A binder to the low molecular weight phosphotyrosine protein phosphatase of Listeria grayi faced a mixed surface of loops and helices, where aromatic and aliphatic side chains lay among charged groups and exposed backbone. The chemical problem was to cover the nonpolar patches without leaving buried polar groups short of partners.

The target sequence was: MNVLFVCTGNTCRSPMAEKILAKKRPELNVQSAGTHALQGQPLAMSAKQLLREHGLNETHYAQLVSEELLDWADEVYTMTAQQAEELRYRYPLVKKNIQSLRPSKAIADPYGQSMEAYRACFAELQEAISERFVEKE

The starting design was a minibinder of 71 residues: SREEVERAAFAVYDHAVFISYHSAGLLGEIKKSGGSEEEIRDFRWILRRIEEAERELPEAKRNLREALERA

Structure prediction before any mutation:
């Protein structure tokens, strides 16, 4: 099963979500992308630090969301409901369900903010992924 | 058409989101930077992408104005 996480820049939220899920469910193929990513931009230093602290894969370069990535994915999760709406509008021929990771609460963007904001974001992502991807067995 | 107006409005929104997002991020990264040559080069690269979006925004706004006139 192919899972795609989408945020704005693909340097903070969606790469952390990608690495959290990839560790939790290693049988899944997980990628992430950004609606306004700068292709090739490295992972934000604070996000990289958190991944390192949790023993997660730190290798990541930003990629822009594309029809090819959306077609590759079986499930697409955005950090906000507005991002899901924007993707549906931008890619109206994509038939896949595009939905926010948390239906009732946006995952706050820590980009450009303190390490504490990044830690809070990481904790929210862990919780949201645990709720969405219940462990089998 | 309504679709034409919505598409034109989305283009304006899209450029504005890009400029705002990367400008805020650039500010945050500069505050944390020690000022290495590599960091300064990266900041200039990001700034150039912001400038590219700024140059495209007036045309997007003109297209929206024209679409609204046809509505």
């Amino acid at each position: 099963m192919n899972v795609l996480f989408v945020c704005t820049g693909n340097t903070c939220r969606s790469p952390m979500a990608e690495k959290i899920l990839a560790k939790k469910r290693p049988e899944l193929n997980v990628q992430s992308a950004g609606t306004h990513a700068l292709q090739g931009q490295p992972l934000a230093m604070s996000a990289k630090q958190l991944l390192r602290e949790h023993g997660l894969n730190e290798t990541h370069y930003a990629q822009l969301v594309s029809e090819e990535l959306l077609d590759w994915a079986d499930e697409v999760y955005t950090m906000t409901a507005q991002q899901a709406e924007e993707l549906r509008y931008r890619y109206p021929l994509v038939k896949k369900n595009i939905q926010s990771l948390r239906p009732s609460k946006a995952i706050a963007d820590p980009y450009g903010q303190s390490m504490e904001a990044y830690r809070a974001c990481f904790a929210e992502l862990q919780e949201a992924i645990s709720e969405r991807f219940v462990e089998k067995e | 058409s309504r679709e034409e107006v919505e598409r034109a409005a989305f283009a304006v929104y899209d450029h504005a989101v890009f400029i705002s997002y990367h400008s805020a991020g650039l500010l945050g990264e500069i505050k944390k930077s020690g000022g290495s040559e590599e960091e300064i080069r990266d900041f200039r690269w990001i700034l150039r992408r912001i400038e590219e979006a700024e140059r495209e925004l007036p045309e997007a706004k003109r297209n929206l104005r024209e679409a609204l006139e046809r509505a």

All structures and binding outcomes here were computed, not measured. In the starting model, binder helix 1 ran from target Y89 and R90 past H36 to Y111, while helix 2 lay against target L38. Each trial mutated the baseline, meaning the best design so far.

In trial 1, E6→D + D14→E + E29→D was predicted to destabilize the complex. Binder D14 had formed a hydrogen bond with target H36 and a salt bridge with R90. Each mutation kept its charge but altered its reach, suggesting that geometry mattered somewhere in the set. The variant could not be placed reliably, so its contacts were unknown.

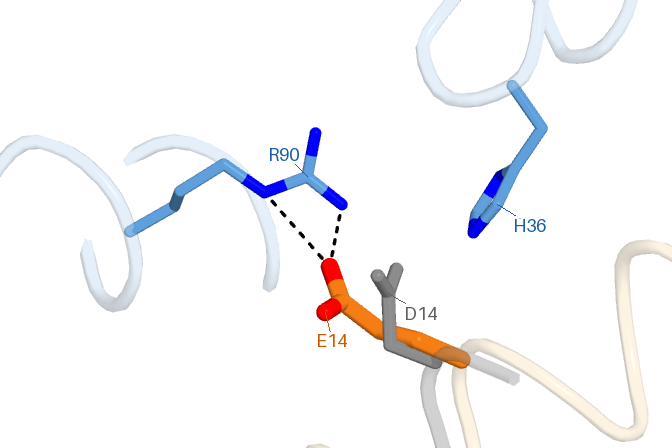
Binder D14→E near target H36 and R90, with the old side chain gray, the new one orange and target residues blue. Each close-up shows one of several predicted models, with close polar atoms joined by dashes; the discussion ignores those that don't recur across predictions.

Trial 2 introduced Y13→F + Y21→V + E29→S, and predicted affinity decreased. Binder Y13 had hydrogen-bonded to target Q82 and E86, while binder Y21 had rested against target T8, G9 and Y111. Losing both hydroxyls and one ring plausibly weakened these interactions, although no dependable model of the new complex emerged.

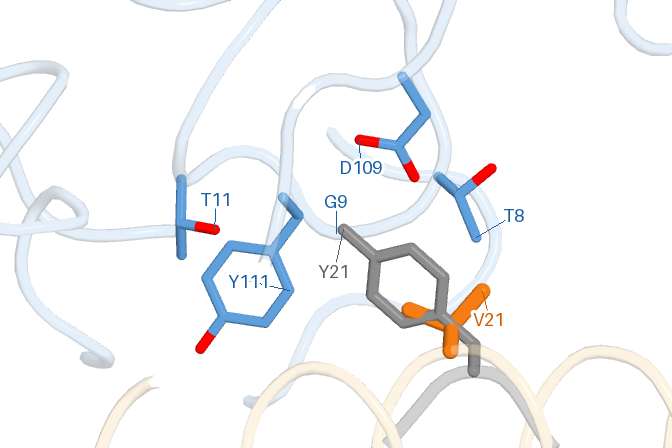
Binder Y21→V near target T8, G9, D109 and Y111.

With K32→N + D42→Q + E66→R, trial 3 was predicted to bind much more tightly. Binder K32 had only grazed target S46 and Q113, whereas the shorter, neutral N32 hydrogen-bonded to the Q113 backbone. Binder Q42 now brushed target Q41 and P42, and position 66 still made no lasting contact. Elsewhere, binder E6 gained a hydrogen bond to target Y89 and binder E29 settled against target Y111, although some other packing was lost. The N32 bond may have helped, but its effect was not isolated. All three mutations entered the baseline.

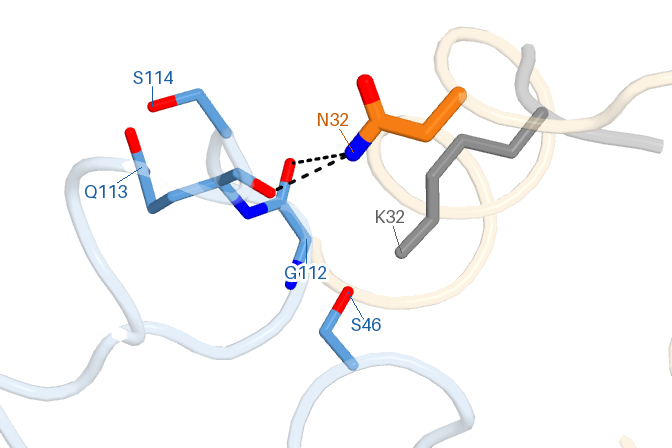
Binder K32→N near target S46, G112, Q113 and S114.

In trial 4, F10→L + V17→D + R49→K made predicted binding much weaker. Binder F10 had lain against target Y89 and R90, and binder V17 against target H36. Removing an aromatic face or burying a carboxylate could each have been costly, but the binding arrangement was too uncertain to tell.

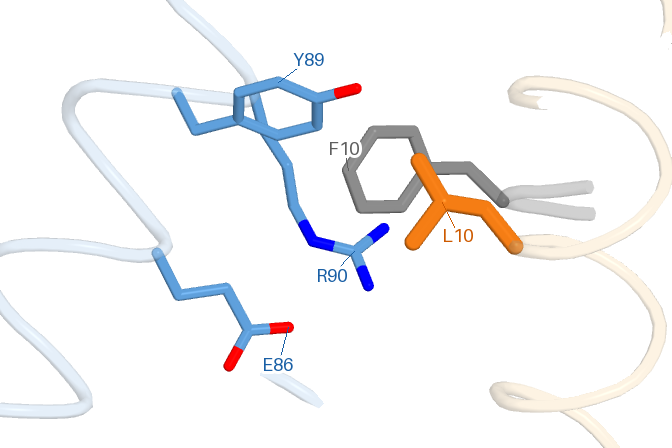
Binder F10→L near target E86, Y89 and R90.

Trial 5 combined Y13→R + Q42→R + W45→R, and predicted affinity decreased sharply. The binder's new R13 formed a salt bridge with target E86, and its R42 leaned on target P42. However, binder W45 had covered target L38 and Q41, and arginine there found no steady partner. Hydrogen bonds to target Y89 and D109 also disappeared. The added ion pair apparently could not repay these losses.

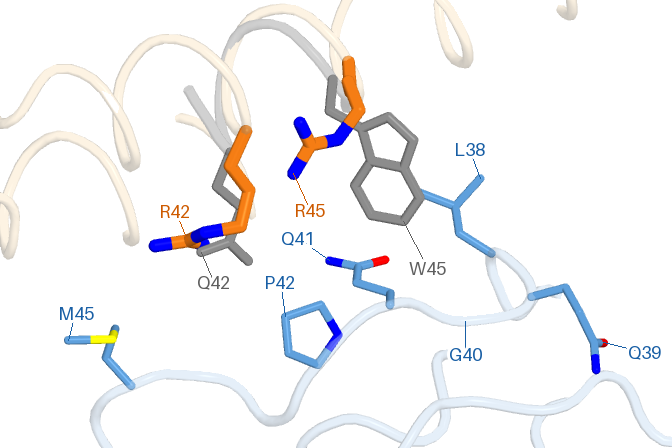
Binder W45→R and Q42→R near target L38, Q41 and P42.

The trial 6 variant, E6→V + F10→Y + E29→K, was predicted to bind more weakly. Binder V6 touched target Y89 but could not supply the glutamate's hydrogen bond. Binder Y10 and K29 kept their predecessors' packing partners, so the lost bond was the most visible cost, though the added hydroxyl or reversed charge may also have contributed.

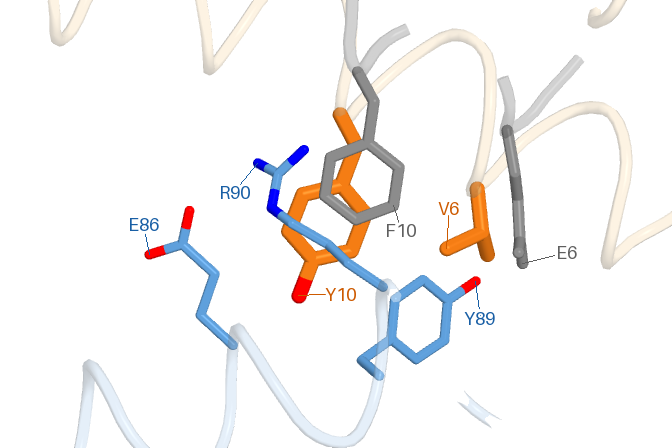
Binder F10→Y and E6→V near target E86, Y89 and R90.

In trial 7, D14→F + F18→L + G25→I was predicted to destabilize the complex. Binder F14 packed against target H36 and L64, and binder I25 against target Y111. The aspartate's hydrogen bond to target H36 and salt bridge with R90 were gone, however. Extra nonpolar contact seemed a poor exchange, even though it removed a negative charge from beside target E86.

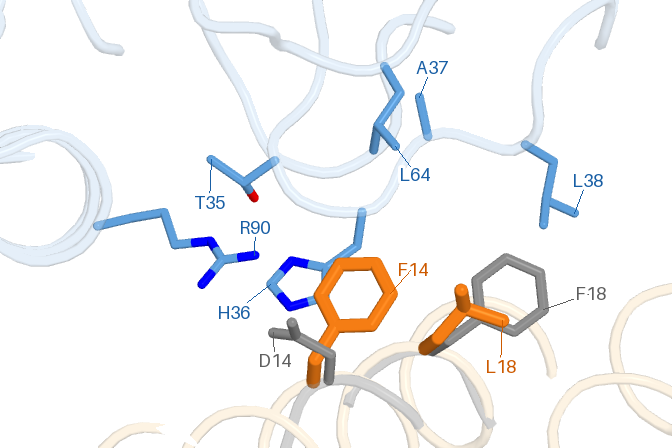
Binder D14→F and F18→L near target H36, L38, L64 and R90.

Trial 8 tested F10→V + Y21→Q + I46→Q, and predicted binding was far weaker. Binder V10 scarcely reached target R90, and binder Q21 lacked the tyrosine's contact with target G9 and its hydrogen bond to D109. Binder Q46 traded packing against target L38 for hydrogen bonds to Q41 and Y111, which apparently did not compensate for the missing rings.

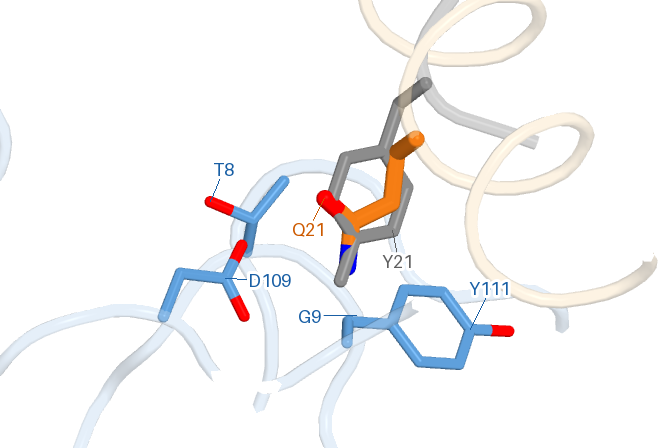
Binder Y21→Q near target T8, G9, D109 and Y111.

In trial 9, V17→I + F18→I + I46→T greatly increased predicted affinity. Binder I17 stayed against target H36, and position 18 switched from target L38 to H36. The smaller binder T46 only skimmed target L38, but binder H22 regained packing there, and binder E29 gained a hydrogen bond to target Y118. The branched isoleucines may have fitted the histidine ring more snugly, although credit belonged to the set. All three mutations were carried into the new baseline.

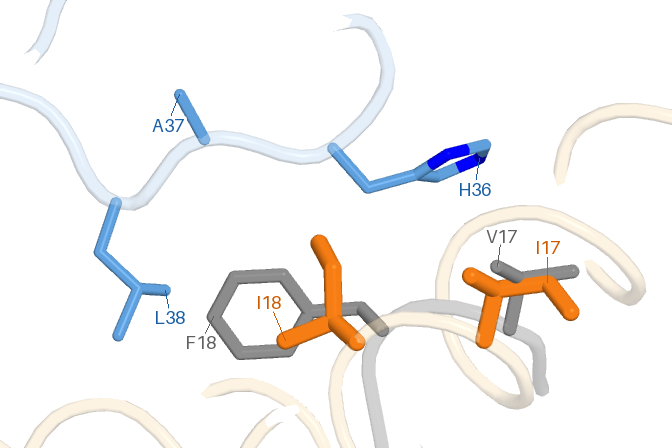
Binder F18→I and V17→I near target H36, A37 and L38.

Trial 10 brought E29→Y + N32→T + W45→H, which was predicted to destabilize the complex severely. Binder Y29 lost the glutamate's contacts with target Y111 and Y118, and binder T32 lost the bond to the target Q113 backbone. Binder H45 left the target L38, G40 and Q41 patch that tryptophan had covered. New contacts between binder Y13 and target E86 seemed too little to offset this.

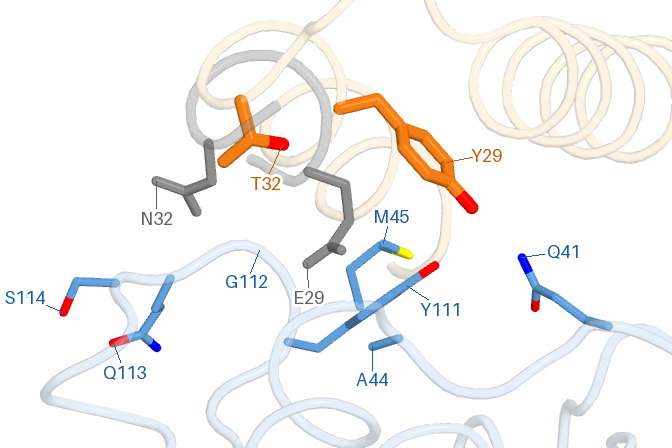
Binder E29→Y and N32→T near target Q41, Y111 and Q113.

With E6→Q + F10→I + L26→Q in trial 11, predicted affinity decreased. Binder Q6 preserved the hydrogen bond to target Y89, and position 26 remained peripheral. The clearest change was that binder I10 made only glancing contact with target Y89 and R90, suggesting that a flat ring suited their planar groups better than a branched chain.

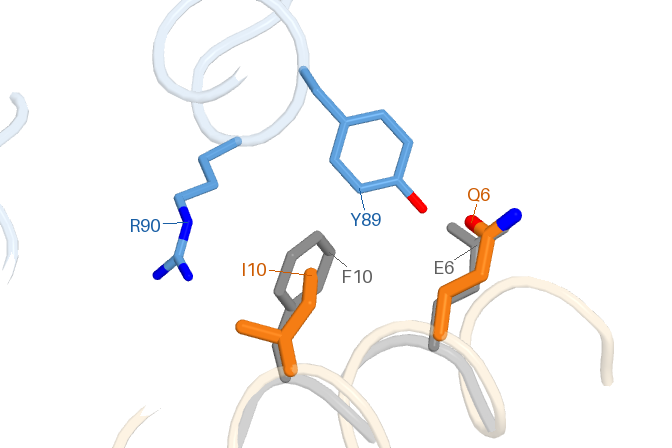
Binder F10→I and E6→Q near target Y89 and R90.

The trial 12 variant, F10→Q + Y21→W + Q42→V, was predicted to bind much more weakly. Binder Q10 kept contact with target R90 but lost Y89. Binder W21 still hydrogen-bonded to target D109, with its packing shifted toward G9, and binder V42 still met target P42. Loss of the F10 ring was a plausible cause, but the contacts did not fully explain so large a decline.

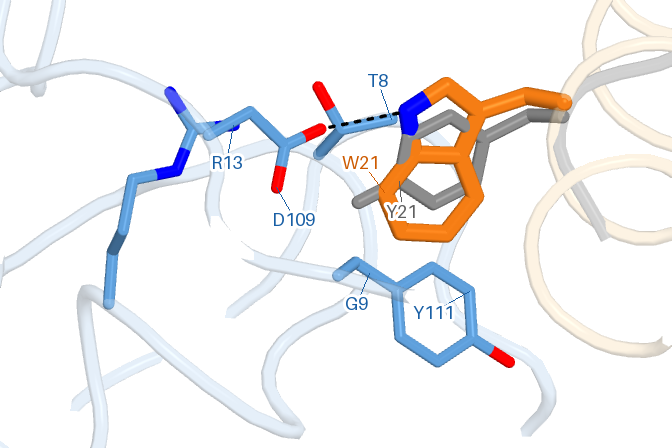
Binder Y21→W near target T8, G9, D109 and Y111.

In trial 13, E6→A + F10→Q + D14→K made predicted binding far weaker. Binder A6 and Q10 no longer engaged target Y89. Binder K14 gave up the hydrogen bond to target H36 and, being positive, could not pair with target R90. Binder I18 also slipped off target H36, so this stretch of helix 1 lost much of its hold.

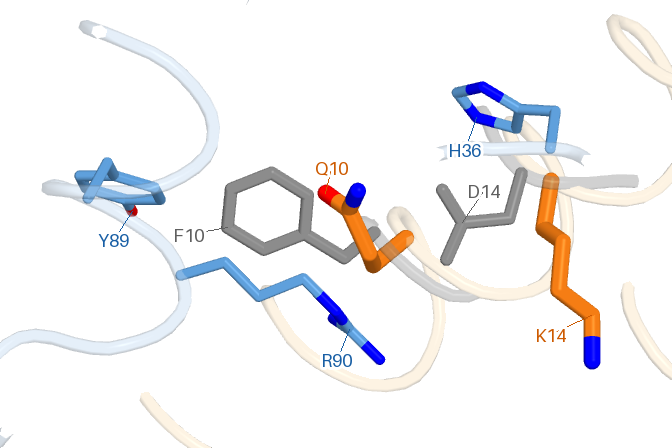
Binder D14→K and F10→Q near target H36, Y89 and R90.

Trial 14 introduced Y13→M + T46→Y + R49→K, and predicted affinity decreased steeply. Binder M13 stayed at the margin, binder Y46 packed against target Q41, and binder K49 retained contact with target L38. Binder H22 even gained a hydrogen bond to target Y111. The contacts did not explain this result.

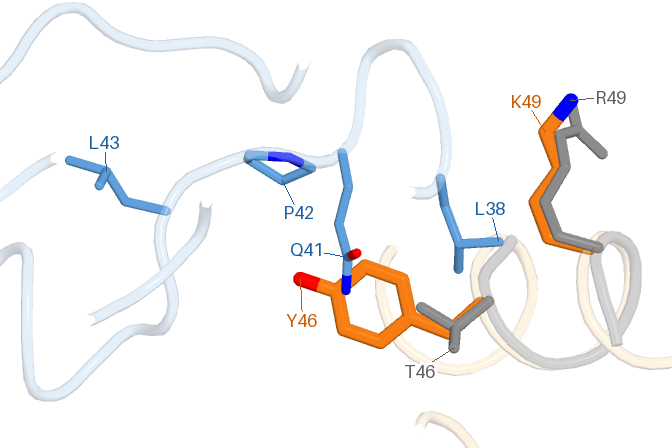
Binder T46→Y and R49→K near target L38, Q41 and P42.

In trial 15, G25→L + G28→Y + E29→W was predicted to destabilize the complex greatly. Both former glycine positions gained packing against target Y111, but binder W29 turned toward target Q41 and A44, leaving Y111 and Y118. Binder N32 also lost its bond to target Q113. The added bulk may have pushed polar partners out of alignment.

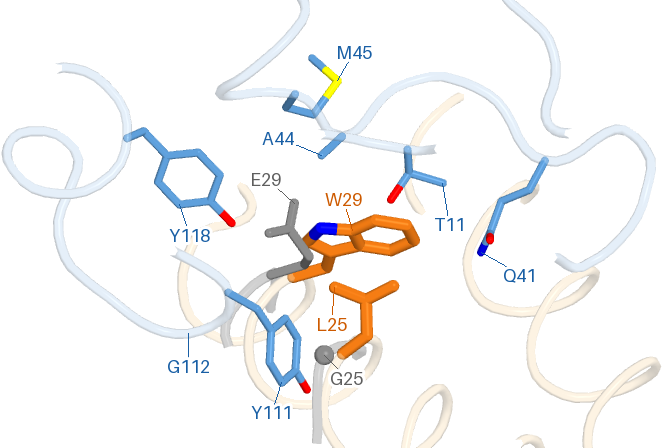
Binder E29→W and G25→L near target Q41, A44, Y111 and Y118.

Trial 16 tested G28→S + E29→Q + N32→T, and predicted binding was weaker. Binder S28 gained contact with target G112, but neither Q29 nor T32 of the binder held a steady partner. Glutamine lacked the carboxylate suited to the target Y118 hydroxyl, and threonine was perhaps too short to reach the target Q113 backbone.

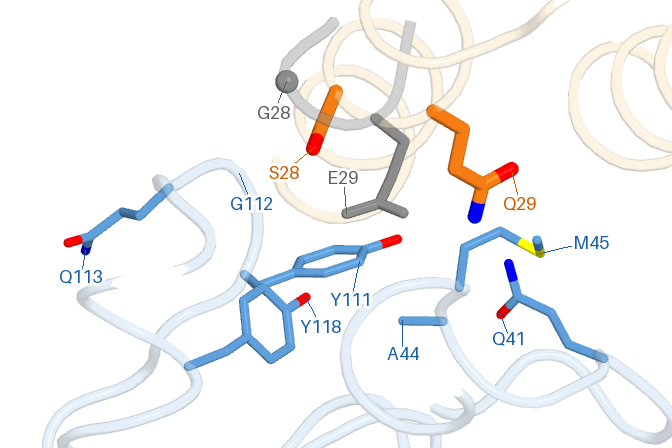
Binder E29→Q and G28→S near target Y111, G112, Q113 and Y118.

With E29→D + T46→D + R49→L, trial 17 was predicted to bind far more weakly. The shorter binder D29 lost the bond to target Y118 and only grazed Y111. Binder D46 hydrogen-bonded to target Q41 and Y111, and binder L49 still touched target L38, but binder H22 lost its contacts with target H36 and L38. The new bonds appeared to come at the expense of established ones.

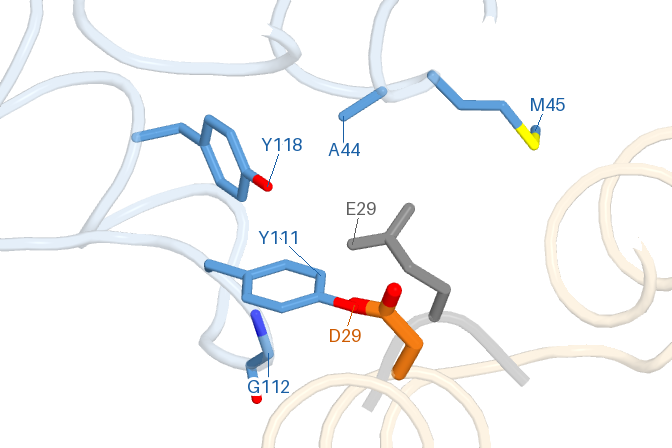
Binder E29→D near target Y111, G112 and Y118.

The best design overall came from trial 9. It carried V17→I + F18→I + K32→N + D42→Q + I46→T + E66→R and was predicted to bind much more tightly than the start, with a confidently modelled interface.

Its sequence was: SREEVERAAFAVYDHAIIISYHSAGLLGEIKNSGGSEEEIRQFRWTLRRIEEAERELPEAKRNLRRALERA

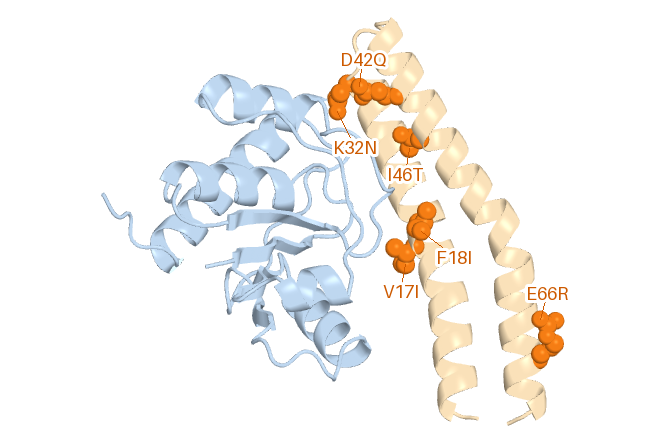
The whole final complex, with the target pale blue, the binder pale orange and side chains that differ from the start as orange spheres.

The predictions favored a binder whose helix 1 paired nonpolar packing with well-placed polar groups. At one end, this meant a phenylalanine at position 10 against target Y89 and R90, with a hydrogen-bonding side chain at 6. In the middle, an aspartate at 14 linked target H36 and R90, isoleucines at 17 and 18 lay against H36, and a histidine at 22 bonded to its backbone. Toward the other end, the favored residues were a tyrosine at 21 for target T8, D109 and Y111, a glutamate at 29 for target Y111 and Y118, and an asparagine at 32 for the target Q113 backbone. On helix 2, binder Q42, W45 and R49 covered the target loop from L38 to P42, with tryptophan supplying a broad face.

Because mutations came in groups, these preferences remained inferences. The predictions disfavored sets that replaced binder F10, Y21 or W45, changed the length or charge of binder D14 or E29, or added bulk beside target Y111, even when the mutations made new contacts of their own.